The target, an LRAT domain-containing protein from Exiguobacterium: MKNRLLDKIKVTQSNKKVLKNIVTPMLWAREKTSIHRHSSLLNKSYDFMQEPAIGALIYCQLGTAEHSGVYIGNKNVIDLNRKGEIKKVSLKEFTGNILSTDKDIFIPVMKHAMWPLGDENIAKEAFKNLAERRKYNLLDDNCHQFVAGCIIGNLENDCNFLFMVKEEFSKFLSVEESNIVWVRWKWYLS

The starting design, a 66-residue minibinder: MKKLTKEQKEEIVRHSLAYVEEEHGVPASADRFFDEDGDLDLAEFRAYVRKFLDDETVDALMAMLA

The site on the target combined hydrophobic residues (L138, L139, F161, L162 and F163) with charged ones (E66, R82 and E167). Binder helix 1 made most of the contacts, running from target F163 past F161 and L138 to R82. The binder's N-terminal loop reached target F163 and E167, while helix 3 rested on target L138, L139 and F161. All structures and binding effects described here were predicted by computation, not measured. Each round mutated the parent, meaning the best design so far.

Round 1 tried A18L+E22F+A60G+L61M. In helix 1, A18 grazed target T64, A65 and R82, and E22 lay against R82. In helix 3, A60 grazed target L139 and L61 touched target L138. In silico, this looked like a downgrade. L18 reached target L62 and A65, and F22 met target L62, R82 and L99, but the binder shifted, separating its Y19 from target Y136 and its M64 from target L139. The added bulk may have displaced existing packing.

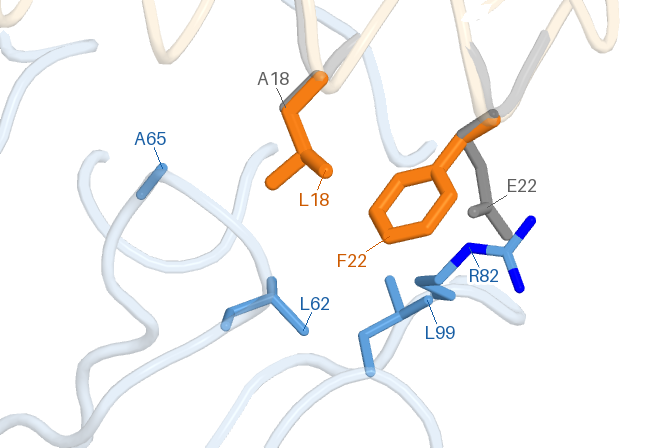
E22F and A18L near target L62, A65, R82 and L99, with the parent overlaid on the new pose (old side chains gray, new orange, target blue). Only one of the repeated predictions is pictured each time, with dashes for its possible hydrogen bonds; only those that persist from model to model count as bonds in the text.

Round 2 tried L4G+E11Q+Y19F+L61V. Loop residue L4 touched target F163, and E11 hydrogen-bonded to the target backbone at L162 and F163. Y19 lay against target R82 and Y136 through L138, and L61 against target L138. Predicted recognition of the target was far poorer. No reliable pose emerged, perhaps because several contacts were weakened at once.

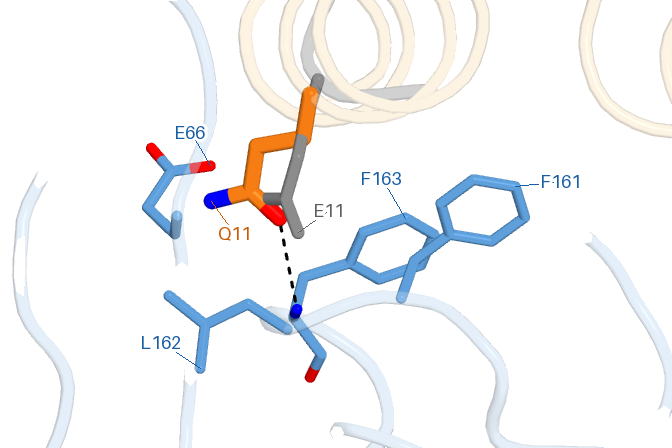
E11Q near target E66, F161, L162 and F163.

Round 3 tried E11V+S16L+T57Y, replacing the backbone-bonding E11, a helix 1 serine that skimmed target L138, and a helix 3 threonine on target L139. The computed verdict was a probable large loss in affinity. The binder could not be placed with confidence. Valine cannot form side-chain hydrogen bonds, and the two larger residues may have crowded the target's leucines.

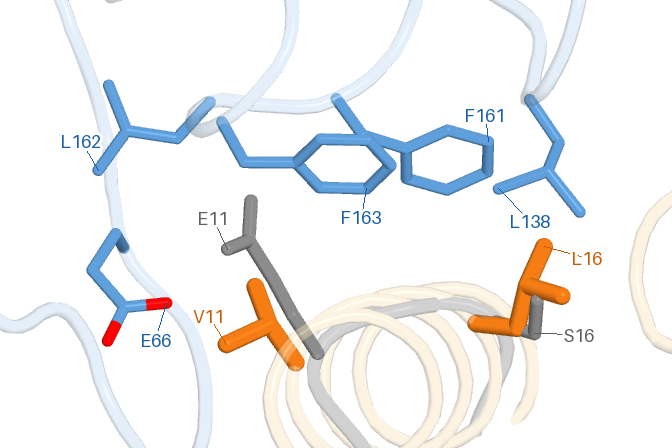
E11V and S16L on the parent's pose, near target E66, L138, L162 and F163.

Round 4 tried Q8L+T57I+L61W, at positions that touched target F163, L139 and L138, respectively. Modelled binding went down sharply. No dependable pose was found; tryptophan may have been too large for helix 3's contact face, though its effect was not isolated.

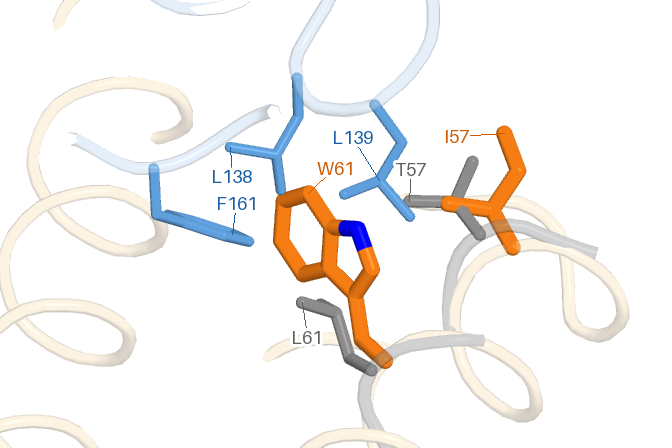
L61W and T57I on the parent's pose, near target L138, L139 and F161.

Round 5 tried I12M, where the helix 1 isoleucine lay against target F161 and F163. Checked in silico, it looked like a wash, and the parent stayed. Methionine touched both rings, suggesting that a flexible hydrophobic chain of similar size could do the same job.

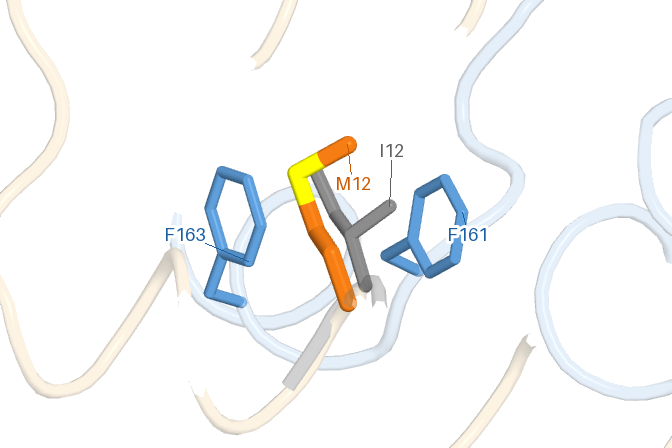
I12M beside target F161 and F163.

Round 6 tried I12W, at the same contact with target F161 and F163. In this variant, predicted recognition was far poorer. There was no clear pose. Since isoleucine and methionine were both accepted, the rigid indole probably exceeded the available room.

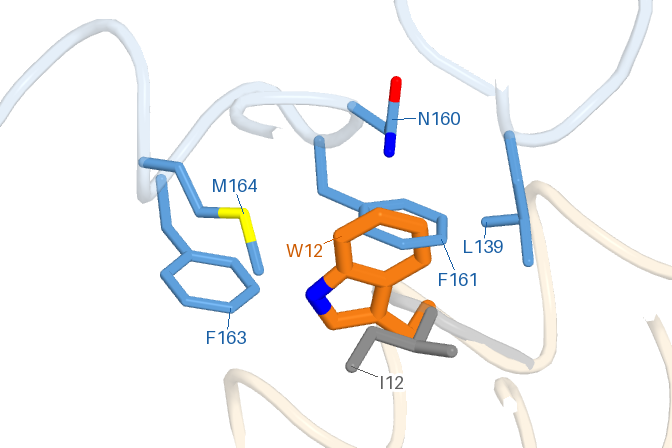
I12W on the parent's pose, near target L139, N160, F161, F163 and M164.

Round 7 tried K2R+Q8E+A43D. Loop residue K2 formed a salt bridge with target E167, Q8 in helix 1 touched target F163, and A43 in helix 2 made no lasting contact. The prediction was a probable gain in affinity, and this became the parent. R2 kept the bridge, D43 stayed off the interface, and E8 kept its contact despite sitting near the like charge of target E167. Binder Y19 lost target Y136. These contacts did not explain the gain.

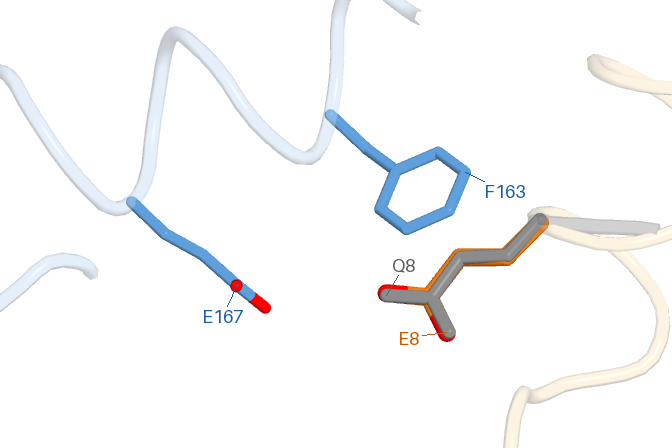
Q8E beside target F163 and E167.

Round 8 tried H15W+T57F+M64I. H15 in helix 1 touched target L138 and F161; in helix 3, T57 touched target L139, and M64 touched both L139 and F161. Computed binding fell steeply. The pose was unresolved, possibly because two large rings overfilled the space around these target residues.

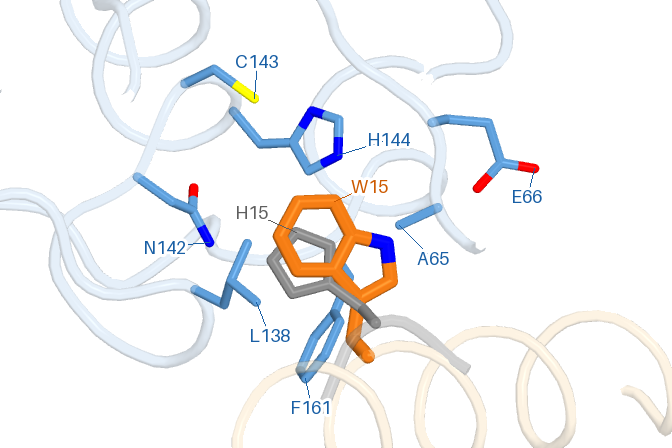
H15W near target A65, L138, N142, H144 and F161.

Round 9 tried E8I, replacing the glutamate that lay on target F163 near E167. In silico, this looked like a major downgrade. No trustworthy pose remained. A beta-branched residue may have suited the helix poorly, or the glutamate may have stabilized the binder itself.

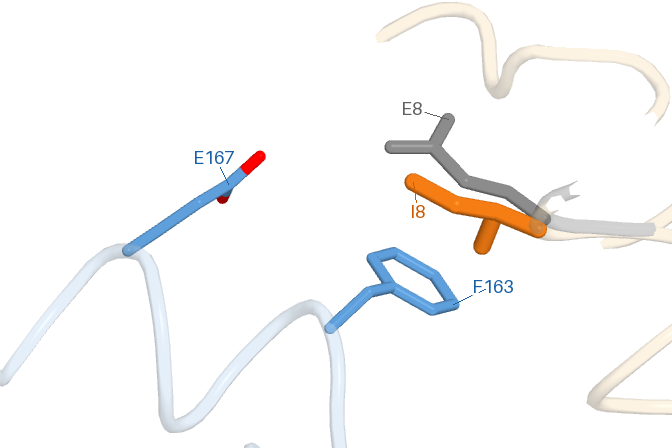
E8I on the parent's pose, beside target F163 and E167.

Round 10 tried R2Y+R14Q+A18L+L61P. R2 paired with target E167, while R14 in helix 1 paired with target E66 and bonded to the target backbone at T64. A18 grazed target T64 and A65, and L61 touched target L138 and L139. Modelled recognition was much poorer, with no reliable pose. Removing two salt bridges and putting proline in helix 3 were both plausible causes.

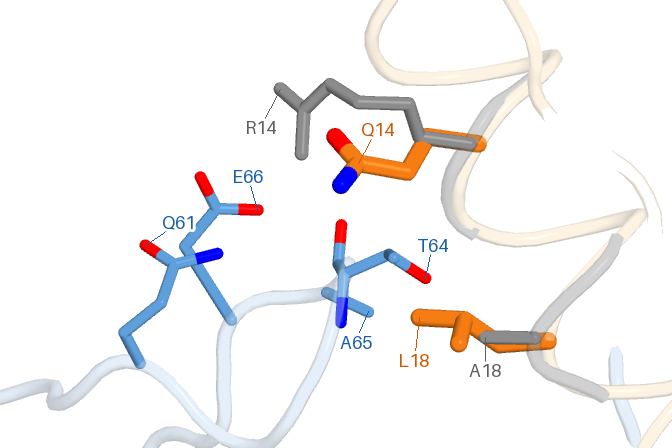
R14Q and A18L on the parent's pose, near target Q61, T64, A65 and E66.

Round 11 tried R2P+E8Q+R14K+M64A. The arginines bridged to target E167 and E66, E8 touched target F163, and M64 covered target L139 and F161. The computed reading was a probable large loss in affinity. The binder's placement was uncertain. Proline removed a charge, alanine offered little surface, and lysine may not have matched arginine's hydrogen bonding.

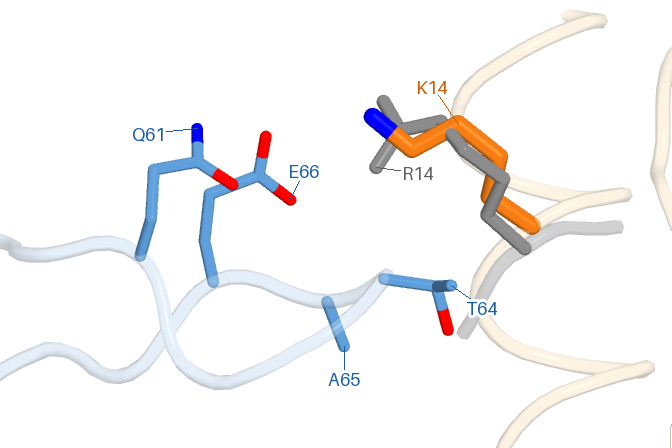
R14K near target Q61, T64, A65 and E66.

Round 12 tried E8D, shortening the side chain on target F163. Predicted binding went down. D8 still touched that ring and no longer sat close to target E167, so easing the repulsion was not enough. Aspartate's weaker helix preference may have been responsible.

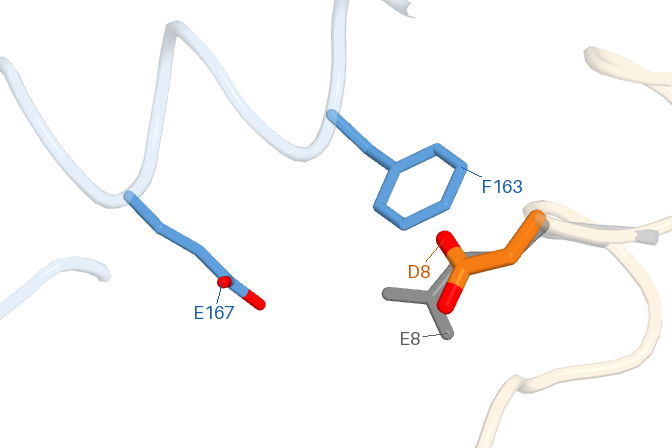
E8D beside target F163 and E167.

Round 13 tried R2K+E8Q+D43A+V49L, reversing round 7 and adding one mutation. R2 and E8 contacted target E167 and F163, respectively; D43 and V49 in helix 2 had no stable target partner. The in silico check suggested a downgrade. K2 and Q8 kept those contacts, but binder E22 lost a salt bridge to target R82, and binder L61 left target L138. This agreed with round 7, although V49L could have contributed.

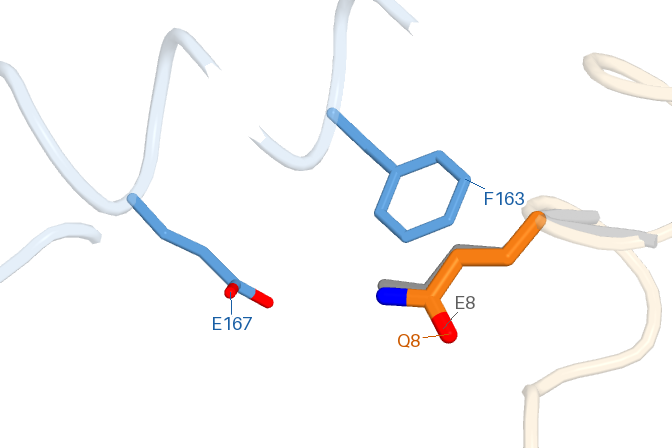
E8Q beside target F163 and E167.

Round 14 tried K6R+I12M+H15F+F45Y. I12 touched target F161 and F163, and H15 touched target L138 and F161; K6 (helix 1) and F45 (helix 2) were off the interface. Predicted recognition was better, and all four mutations were carried forward. M12 kept both partners, while F15 added target A65, N142, C143 and H144. Binder S16 and Y19 gained target L138 and Y136, respectively, although R14's backbone hydrogen bond and E22's salt bridge were lost. The nonpolar ring's broader packing was the likeliest cause, but H15F was not tested alone.

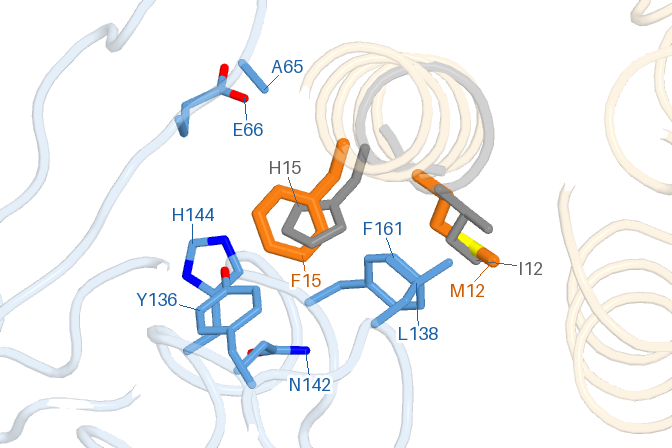
H15F and I12M near target A65, L138, N142, H144 and F161.

Round 15 tried M12A+F15V+Y19F+L61I. M12 lay on target F161 and F163, F15 sat among target L138, H144 and their neighbours, and Y19 and L61 both touched target L138. The prediction pointed to a large loss in affinity. No convincing pose formed, probably because trimming three helix 1 side chains left the interface underfilled.

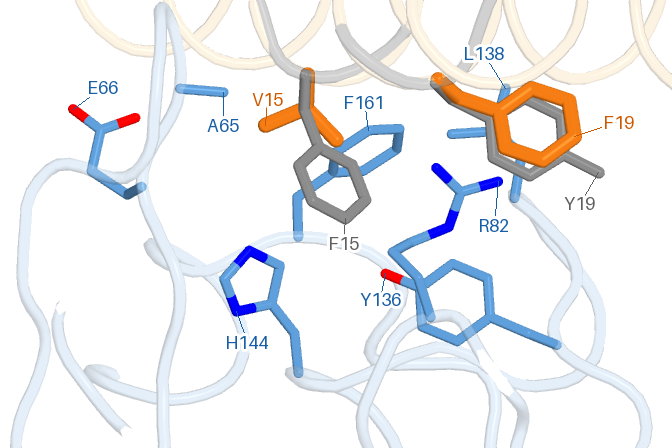
F15V and Y19F on the parent's pose, near target R82, Y136, L138, H144 and F161.

Round 16 tried F15V+S16L+Y19F, at three helix 1 positions that all touched target L138. Modelled binding dropped heavily, and the pose was again undefined. The shared F15V and Y19F were natural suspects, one removing a ring and the other a hydroxyl, but S16L may also have caused crowding.

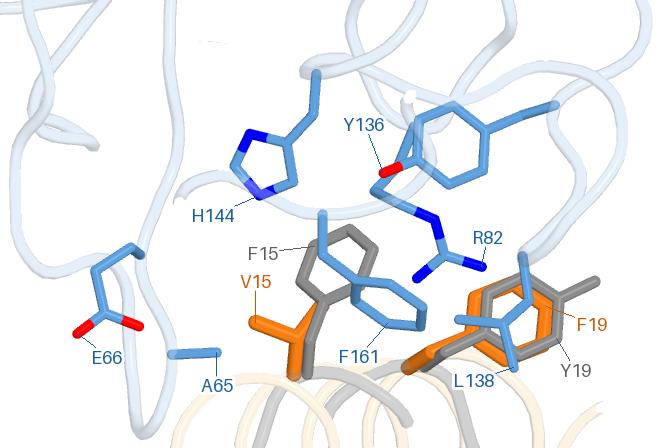
F15V and Y19F overlaid on the parent's pose, with target A65, R82, Y136, L138 and H144.

Round 17 tried E22V, where the helix 1 glutamate rested against target R82. In silico, it looked like an upgrade, and it was kept. V22 touched the same arginine. Because the parent's glutamate no longer formed a salt bridge there, a small nonpolar group may have packed at a lower cost in shed water.

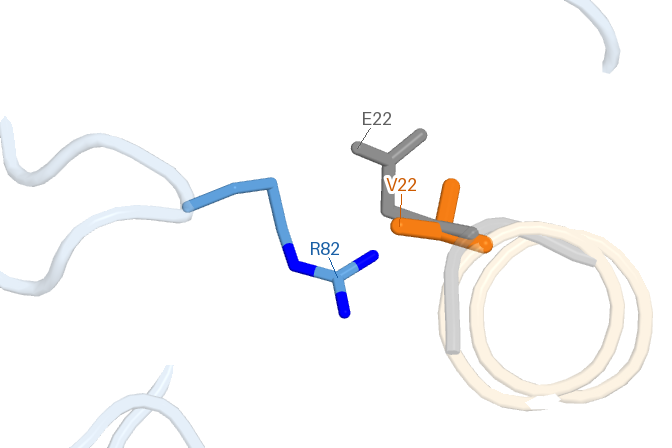
E22V beside target R82.

The best design carried K2R+K6R+Q8E+I12M+H15F+E22V+A43D+F45Y, had a confidently modelled interface, and was predicted to bind far better than the start: MRKLTREEKEEMVRFSLAYVEVEHGVPASADRFFDEDGDLDLDEYRAYVRKFLDDETVDALMAMLA

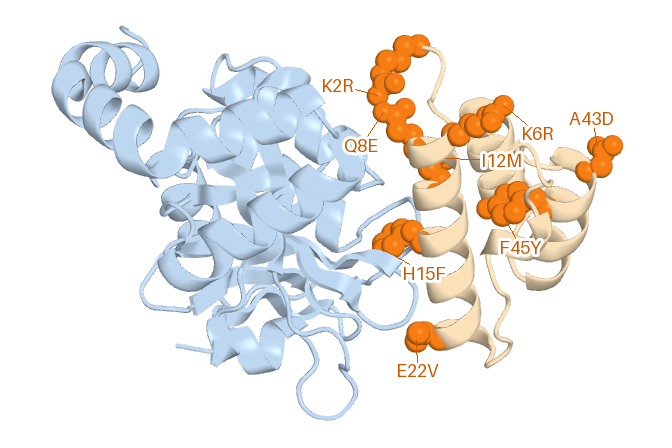
The final complex, with the target pale blue, the binder pale orange, and side chains that differ from the start as orange spheres.

Overall, the predictions favored a closely fitted hydrophobic face on binder helix 1: isoleucine or methionine at 12 against target F161 and F163, phenylalanine at 15 among target L138, H144 and F161, tyrosine retained at 19, and valine at 22 against target R82. Binder L4, S16, T57, L61 and M64 completed the packing. Around it, binder R2, R14 and E23 paired with target E167, E66 and R82, respectively, and binder E11 bonded to the target backbone. Position 8 favored glutamate over aspartate or isoleucine, despite the nearby like charge. The predictions argued directly against tryptophan at 12. On the weaker evidence of combined mutations, they also disfavored valine or tryptophan at 15, bulkier residues on helix 3's contact face, and removal of the polar groups at 2, 11, 14 and 19.